Interviewer: The target is a PTS system protein from Bacillaceae: MKNILLACSSGMSTSLLVTKMEEVAKEQGIEVNIWAVGQDKAQTEMEKADVLLIGPQMRFMKKKFEKMASEYNLPLDVIDPVAYGRVDGKAVLNKALELIGD

The starting binder is an antibody Fv: VH: EVQLQQSGPGLVKPSQTLSLTCAISGDSINKATVNWNWIRQSPSRGLEWLGRTYYSSDWDNDYAVSVKSRITINPDTSKNQFSLQLNSVTPEDTAVYYCARKGRSRKPGEGSRAFGVWGQGTMVTVSS VL: QAVVTQPASVSGSPGQSITISCTGTSSDVGSFNYVSWYQQHPGKAPKLIIYEASKRLSGISYRFSGSKSGNTASLTISGLQAEDEANYYCSSLPGSGSFGGGTKVTVL

Predicted structure:
């Protein structure tokens, strides 16, 4: 139901974060579709998303992604580095849901 | 029901600044899924998008290349309004000016990623 | 920038169907479904009728339908009526300022 796109550098940490977010969503009874892409695919994948979360290592891309996302009315933010490093699926999911605003 | 109400003078002298305001009712200006646009229409150019203001993590703007050096669009969150300033106008800037809301909705039939709500239009004539 | 192209005019008789084309490029109309259509009667602001290439805004007659093939989007008005006489504009994402030149629909 809610489509959450992560623009992250590749790695095991991103896969684990997605899994943790999915676990929290299941506990809360929220249907989500969560996937991650590298920066090359982010623009084309934005059309499918309800929110974009940017990995902390790609913070320097934030303004460029904001310009792209404004075309699609897509809310976005950079994932809190502490939450990312702790693999805090709840904090990251809650931020995504807050940005969607539903 | 979201409504946009425009205000501002309809006559501006060449070389001066065109200023218009768009007041928003039924919605909040600082929604992250919405951007706030100015579009003008003339017989010679049809509909021409001028620019937008939007809020993500901060306020930002995008402007059409044709007017980028002369245009400013500002939000006023305390008044739930946004404005257009176009500097150094010429008779070629004579047009009907519209503000317009472009939003995102997952609900069928509400419109998404399109200009779903328009102001009433303001005819602006640039003449001495 | 990527500009969509429309015919200047289209005409039809009451009860007939007409189609208005909106031609872009592989980078906009061809790659994305973010084509929108606007109807404008004289002296009035434009009114959104179709969004996301084929979705009708609530309250818009089923006589209006949108489609897309390749780099061309189309608006079809079936069962043409006198009140359909207006100007019609398309717009596509991505590409700020990408309204078509408009198509005047005349009901004969």
């Amino acid at each position: 139901m809610k489509n959450i796109l992560l623009a992250c550098s590749s790695g095991m940490s991103t896969s684990l974060l997605v899994t943790k977010m999915e676990e929290v969503a299941k506990e809360q009874g929220i249907e989500v579709n969560i996937w991650a892409v590298g920066q090359d695919k982010a623009q084309t994948e934005m059309e499918k998303a309800d929110v974009l979360l940017i990995g902390p290592q790609m913070r320097f891309m934030k303004k460029k992604f904001e310009k792209m996302a404004s075309e699609y009315n897509l809310p976005l933010d950079v994932i809190d580095p502490v939450a990312y490093g702790r693999v805090d699926g709840k904090a990251v999911l809650n931020k995504a849901l807050e940005l969607i605003g539903d | 029901e979201v409504q946009l109400q425009q205000s501002g003078p309809g006559l501006v002298k060449p070389s001066q600044t065109l200023s218009l305001t768009c007041a928003i009712s039924g919605d909040s200006i600082n929604k992250a899924t919405v951007n706030w646009n100015w579009i003008r229409q003339s017989p010679s150019r049809g509909l021409e998008w001028l620019g937008r203001t939007y809020y993500s993590s901060d306020w930002d703007n995008d402007y059409a290349v044709s007017v980028k050096s002369r245009i400013t669009i500002n939000p006023d969150t305390s008044k739930n309004q946004f404005s257009l300033q176009l500097n150094s106008v010429t008779p070629e800037d004579t047009a009907v000016y519209y503000c317009a809301r472009k939003g995102r909705s997952r609900k069928p039939g509400e419109g998404s990623r399109a200009f779903g709500v328009w102001g009433q239009g303001t005819m602006v004539t640039v003449s001495s | 920038q990527a500009v969509v192209t429309q015919p200047a005019s289209v005409s039809g008789s009451p009860g007939q169907s007409i189609t208005i084309s909106c031609t872009g490029t592989s980078s906009d109309v061809g790659s994305f479904n973010y084509v929108s259509w606007y109807q404008q009667h004289p002296g009035k602001a434009p009114k959104l009728i179709i969004y996301e290439a084929s979705k009708r805004l609530s309250g818009i007659s089923y006589r209006f339908s949108g489609s897309k093939s390749g780099n061309t989007a189309s608006l079809t008005i079936s069962g043409l009526q006198a009140e359909d006489e207006a100007n019609y504009y398309c717009s596509s994402l991505p590409g700020s300022g990408s309204f078509g030149g408009g198509t005047k629909v005349t009901v004969l």

Where do they meet?

Designer: Mainly along the target's helix carrying K63, E66, K67, S70, E71 and Y72, the loop after it with N73 and P75, and an acidic patch of E47, D50 and D102. Numbering runs sequentially along each chain, not by an antibody scheme. All the structures and outcomes here are predicted, not measured.

Interviewer: What does light-chain Y34L do to the starting design?

Designer: The modelled interaction gets stronger. This CDR-L1 tyrosine lies against the target's E47 and Y72 and hydrogen-bonds to the E47 backbone. Leucine gives up the bond but touches both residues, so nonpolar contact seems sufficient. Nearby, light-chain N33 gains a backbone bond to E47, while heavy-chain R104 trades its D50 salt bridge for a bond to the Y72 backbone. This becomes the baseline.

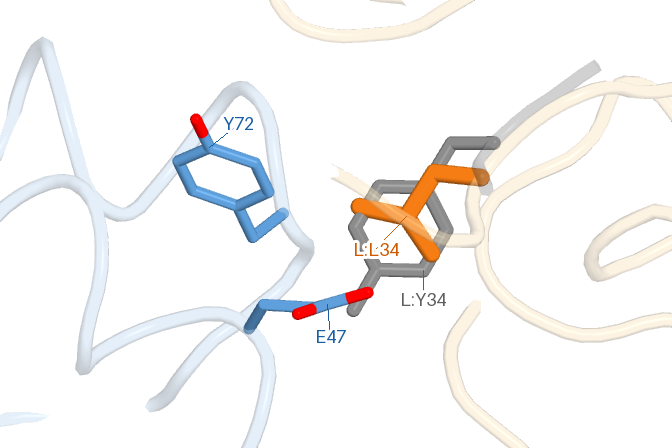
Light-chain Y34L beside the target's E47 and Y72, with the old side chain gray, the new one orange and target residues blue. Each close-up shows one of several predicted models, with close polar atoms joined by dashes; the text goes by what most predictions agree on, which may be fewer bonds.

Interviewer: And heavy-chain D58R, in CDR-H2?

Designer: It is predicted to bind worse. In the baseline, the aspartate forms a salt bridge with the target's K63, though it also sits near the like-charged E66. Arginine finds no lasting partner, and the binder docks differently. A positive charge facing K63 may be the trouble. The aspartate stays.

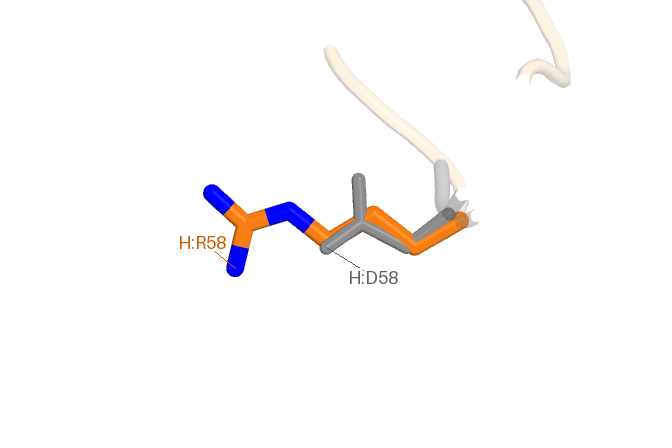
Heavy-chain D58R, with the old binder laid onto the new pose and no target residue close enough to draw.

Interviewer: What about heavy-chain S56K, in the same loop?

Designer: The calculation strongly disfavors it. Serine nestles against the target's E66 and hydrogen-bonds to it. Lysine might seem a natural partner for glutamate, but the variant has no reliable docking position. Probably the long side chain lacks room, so serine is kept.

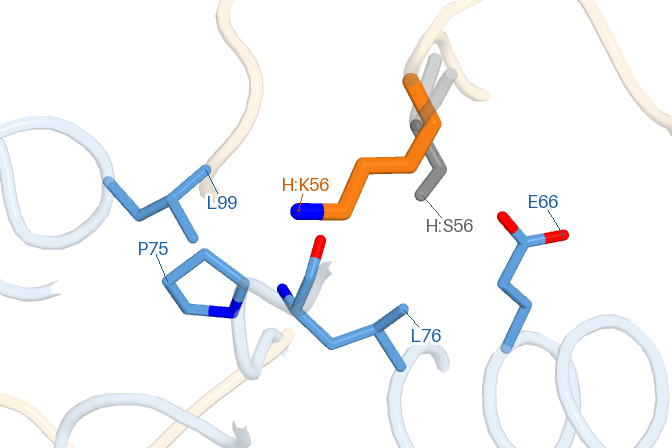
Heavy-chain S56K laid onto the earlier pose, with the target's E66, P75, L76 and L99.

Interviewer: How does heavy-chain K102L fare?

Designer: Predicted binding is about the same. This CDR-H3 residue bonds to the target's N73 through its backbone, which leucine does equally well. Heavy-chain N35 and G103 also pick up bonds to N73. The lysine's charge appears dispensable, but with no gain the baseline stands.

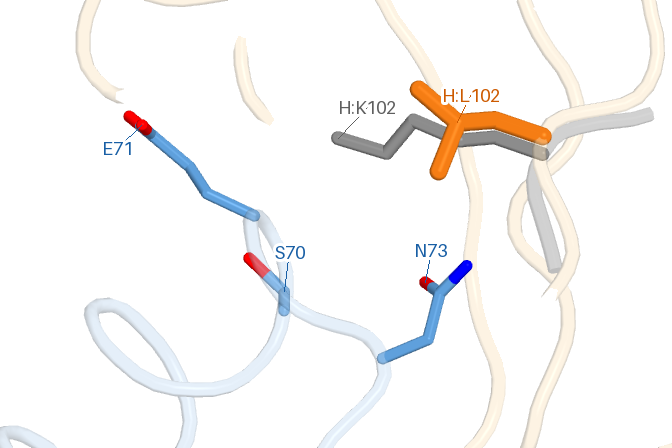
Heavy-chain K102L with the target's S70, E71 and N73.

Interviewer: What happens with heavy-chain N35L?

Designer: The modelled interaction gets much weaker. This CDR-H1 asparagine hydrogen-bonds to the backbone of the target's S70. Leucine is similar in size but cannot make that bond, and no dependable complex emerges. It may leave a polar backbone group covered and unpartnered. The swap is dropped.

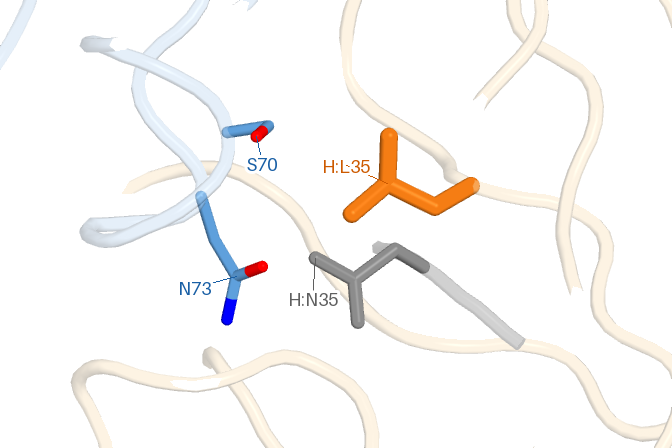
Heavy-chain N35L with the target's S70 and N73.

Interviewer: And light-chain G30R, in CDR-L1?

Designer: That one is predicted to bind far better, and it becomes the baseline. Yet neither glycine nor arginine holds any persistent contact with the target. Light-chain N33 now bonds to the target's E47 through its side chain instead of its backbone, and light-chain F32 leaves Y72. Arginine might reshape the loop or attract the acidic patch from afar, but the contacts don't explain so large a gain.

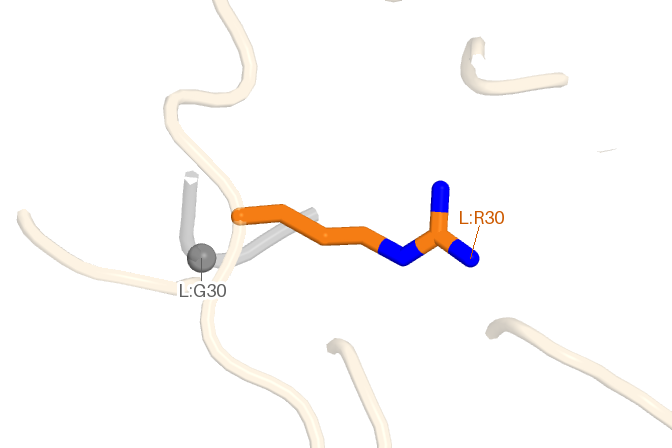
Light-chain G30R, with no target residue close enough to draw.

Interviewer: What does the calculation make of light-chain S96G?

Designer: It has no real preference. In CDR-L3, serine bonds to the target's E71 through both side chain and backbone. Glycine keeps the backbone bond, which suggests the hydroxyl adds little. The baseline is unchanged.

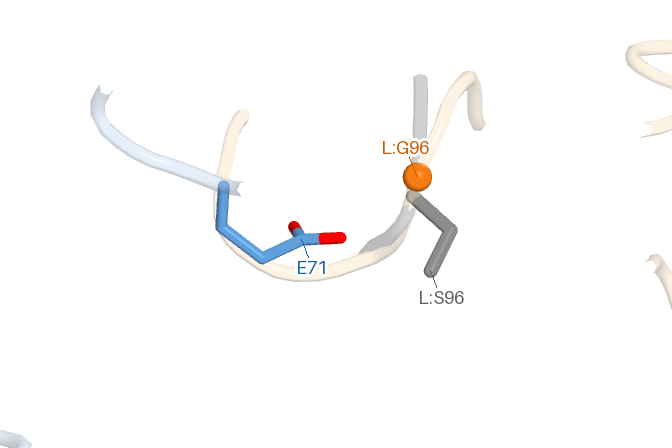
Light-chain S96G with the target's E71.

Interviewer: How about heavy-chain R113K, in CDR-H3?

Designer: It weakens the modelled interaction. Arginine bonds to the backbone of the target's E47 and rests against Y72. Lysine does both too, so the contacts alone don't account for the loss. Perhaps arginine's broad, flat guanidinium group fits against the ring better. Arginine stays.

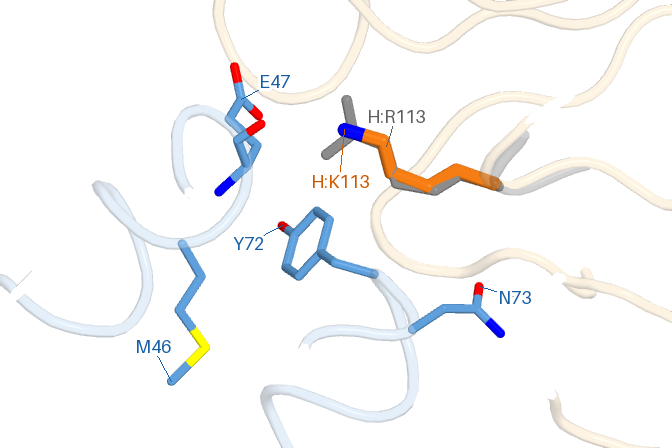
Heavy-chain R113K with the target's M46, E47, Y72 and N73.

Interviewer: What comes of heavy-chain N35P?

Designer: It is predicted to bind far worse and is set aside. Proline cannot donate asparagine's hydrogen bond to the target's S70 backbone, and it may also distort the antibody's own backbone. The prediction settles on no trustworthy arrangement.

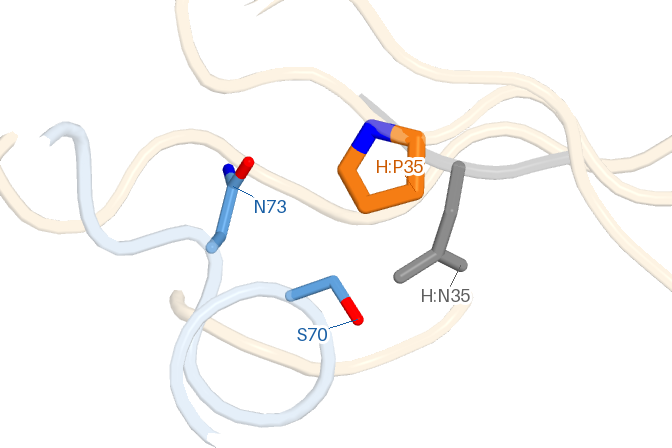
Heavy-chain N35P with the target's S70 and N73.

Interviewer: And the step to heavy-chain Y54H?

Designer: The calculation disfavors it. This CDR-H2 tyrosine leans on the target's S70, as does histidine. However, heavy-chain D60 loses its salt bridge to K63, and light-chain G95 its backbone bond to E71. A smaller, more polar ring may seat the binder less well, so the baseline holds.

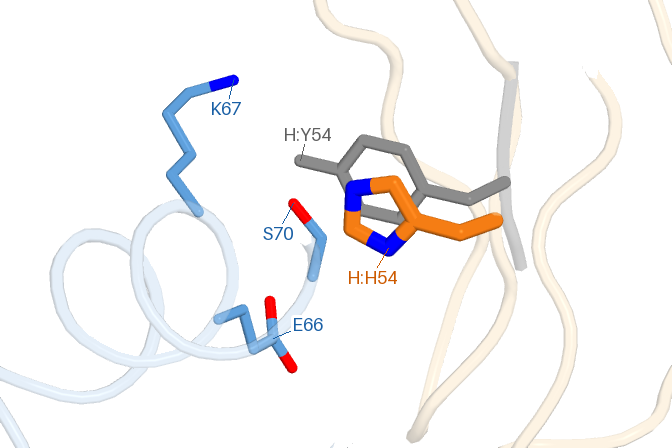
Heavy-chain Y54H with the target's E66, K67 and S70.

Interviewer: Does light-chain N33Y change anything?

Designer: The modelled interaction is essentially level. Asparagine's hydrogen bond to the target's E47 gives way to tyrosine lying against that residue, and heavy-chain T33 gains contact with N73. This CDR-L1 position seems to accept either kind of contact. The swap isn't carried forward.

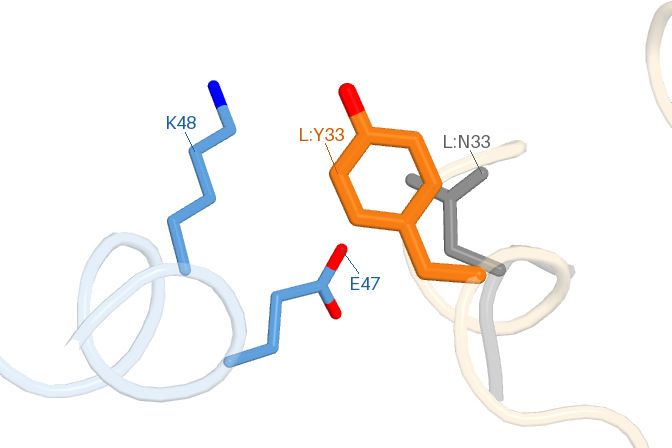
Light-chain N33Y with the target's E47 and K48.

Interviewer: What about heavy-chain Y54G?

Designer: Predicted binding falls sharply. Without the ring, the contact with the target's S70 disappears and the binder shifts. Heavy-chain S56 lets go of E66, and heavy-chain T33 loses its backbone bond to N73. The ring apparently braces neighboring contacts, and the baseline keeps it.

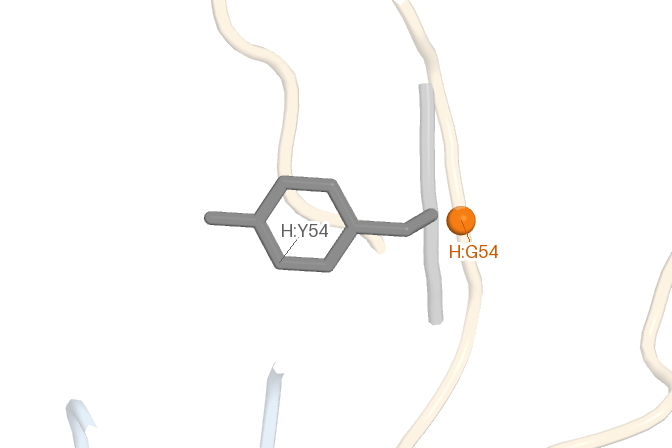
Heavy-chain Y54G, with the old binder laid onto the new pose and no target residue close enough to draw.

Interviewer: And heavy-chain N35Y?

Designer: It is heavily disfavored by the calculation, so asparagine remains. In place of the bond to the target's S70 backbone, there is no credible docked structure at all. Leucine, proline and tyrosine all fare this way, suggesting a need for a compact hydrogen-bond donor.

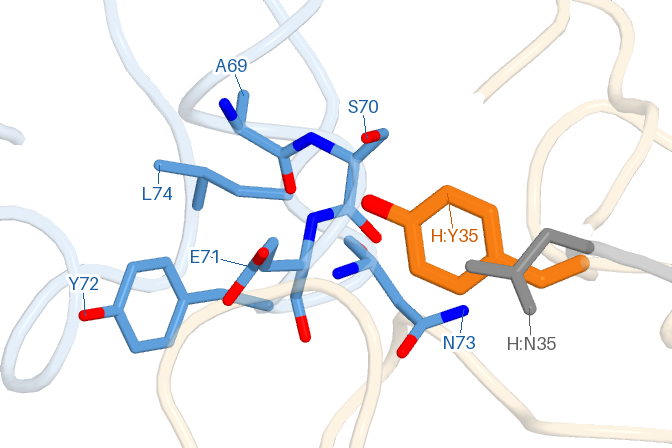
Heavy-chain N35Y laid onto the earlier pose, with the target's A69, S70, E71, Y72, N73 and L74.

Interviewer: How does heavy-chain D58T compare?

Designer: It is predicted to bind about as well, leaving the baseline in place. Threonine replaces the salt bridge to the target's K63 with a hydrogen bond and removes the like charge near E66. Those effects may cancel. Taken with arginine, this suggests a short partner for K63 suits the position, charged or not.

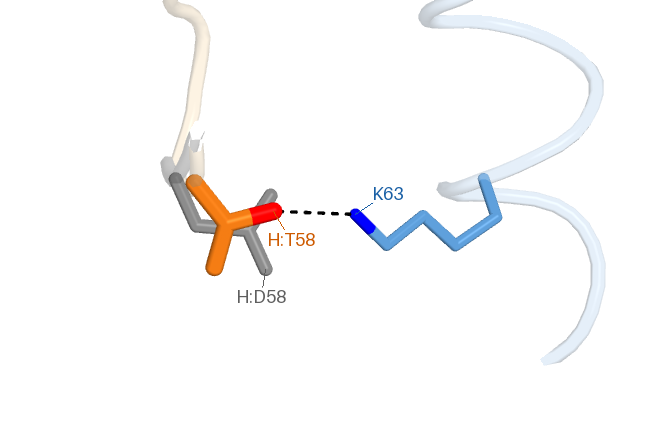
Heavy-chain D58T with the target's K63.

Interviewer: What does heavy-chain R113V do?

Designer: It makes the modelled interaction far weaker and is rejected. Valine still touches the target's Y72 but cannot bond to the E47 backbone. Heavy-chain D62 also loses a bond to S70, and heavy-chain R106 its bond to the M1 backbone. Since lysine costs less, reach and a donor group both seem to matter, with arginine supplying them best.

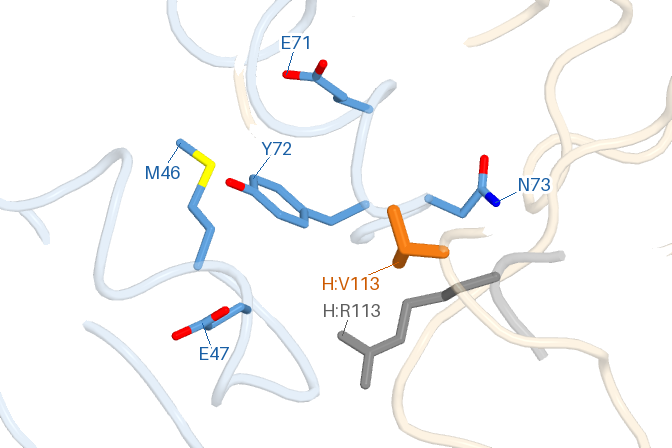
Heavy-chain R113V with the target's M46, E47, E71, Y72 and N73.

Interviewer: And heavy-chain R104S, also in CDR-H3?

Designer: The variant is predicted to bind much worse. In the current baseline, arginine again has its salt bridge to the target's D50, bonds to the A49 and Y72 backbones, and touches N73. Serine reaches only N73, bonding to its backbone. Heavy-chain R113 takes over the A49 and Y72 bonds, but heavy-chain T33 loses its bond to N73. The long, charged side chain seems hard to replace, and it stays.

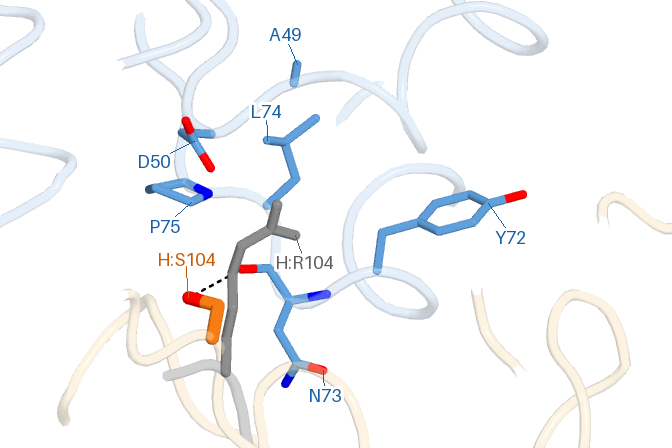
Heavy-chain R104S with the target's A49, D50, Y72, N73, L74 and P75.

Interviewer: What happens with heavy-chain Y54F?

Designer: The calculation favors it, making it the baseline. Phenylalanine keeps the contact with the target's S70 and adds K67, while heavy-chain T33 gains contact with N73. That comes despite losses: heavy-chain framework residue D62 gives up its K67 salt bridge and S70 bond and nears the like-charged E71, and light-chain S96 loses its backbone bond to E71. With histidine and glycine in mind, I infer that a full-sized, nonpolar ring fits best.

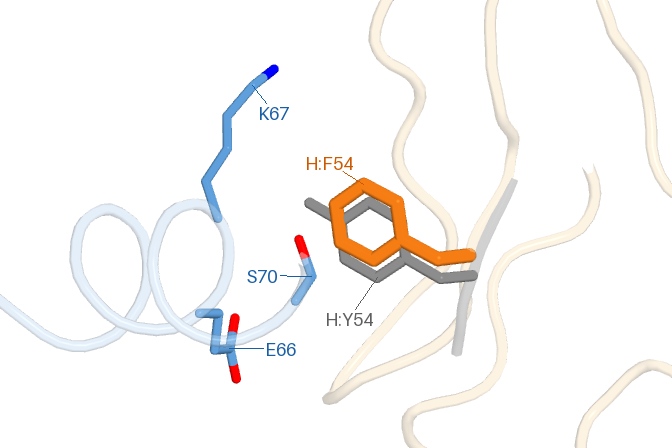
Heavy-chain Y54F with the target's E66, K67 and S70.

Interviewer: Which design comes out best overall?

Designer: The one combining light-chain Y34L and G30R with heavy-chain Y54F. It is predicted to bind far better than the start, with a confidently modelled interface.

Its sequences are: VH: EVQLQQSGPGLVKPSQTLSLTCAISGDSINKATVNWNWIRQSPSRGLEWLGRTFYSSDWDNDYAVSVKSRITINPDTSKNQFSLQLNSVTPEDTAVYYCARKGRSRKPGEGSRAFGVWGQGTMVTVSS VL: QAVVTQPASVSGSPGQSITISCTGTSSDVRSFNLVSWYQQHPGKAPKLIIYEASKRLSGISYRFSGSKSGNTASLTISGLQAEDEANYYCSSLPGSGSFGGGTKVTVL

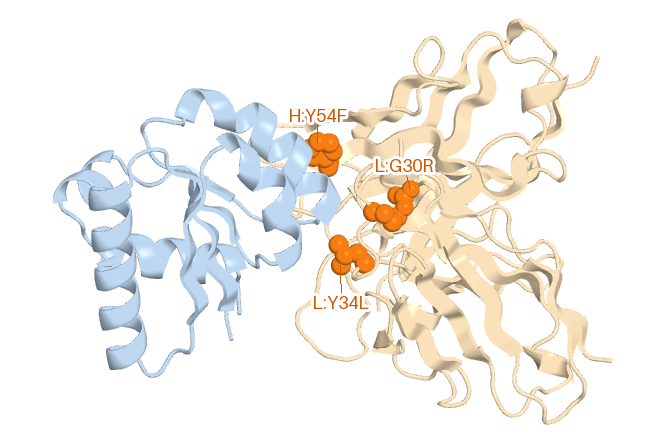
The whole final complex, with the target pale blue, the binder pale orange and side chains that differ from the start as orange spheres.

Interviewer: So what does this target want from a binder?

Designer: Along the target's helix, the predictions favor a compact donor at heavy-chain 35 for the S70 backbone, a nonpolar aromatic ring at heavy-chain 54 against K67 and S70, a small polar residue at heavy-chain 56 for E66, and a short partner for K63 at heavy-chain 58.

Around the target's E47, D50 and Y72, they favor arginines at heavy-chain 104 and 113, whose reach serves exposed backbone groups as well as the acidic patch. Leucine is preferred to tyrosine at light-chain 34, and arginine to glycine at light-chain 30, though the latter lacks a clear explanation. Heavy-chain 102 and light-chain 33 and 96 look more forgiving.

The predictions argue against replacing heavy-chain N35, shrinking the ring at heavy-chain 54, shortening heavy-chain R104 or R113, and putting long positive side chains at heavy-chain 56 or 58, even with the target's E66 close by.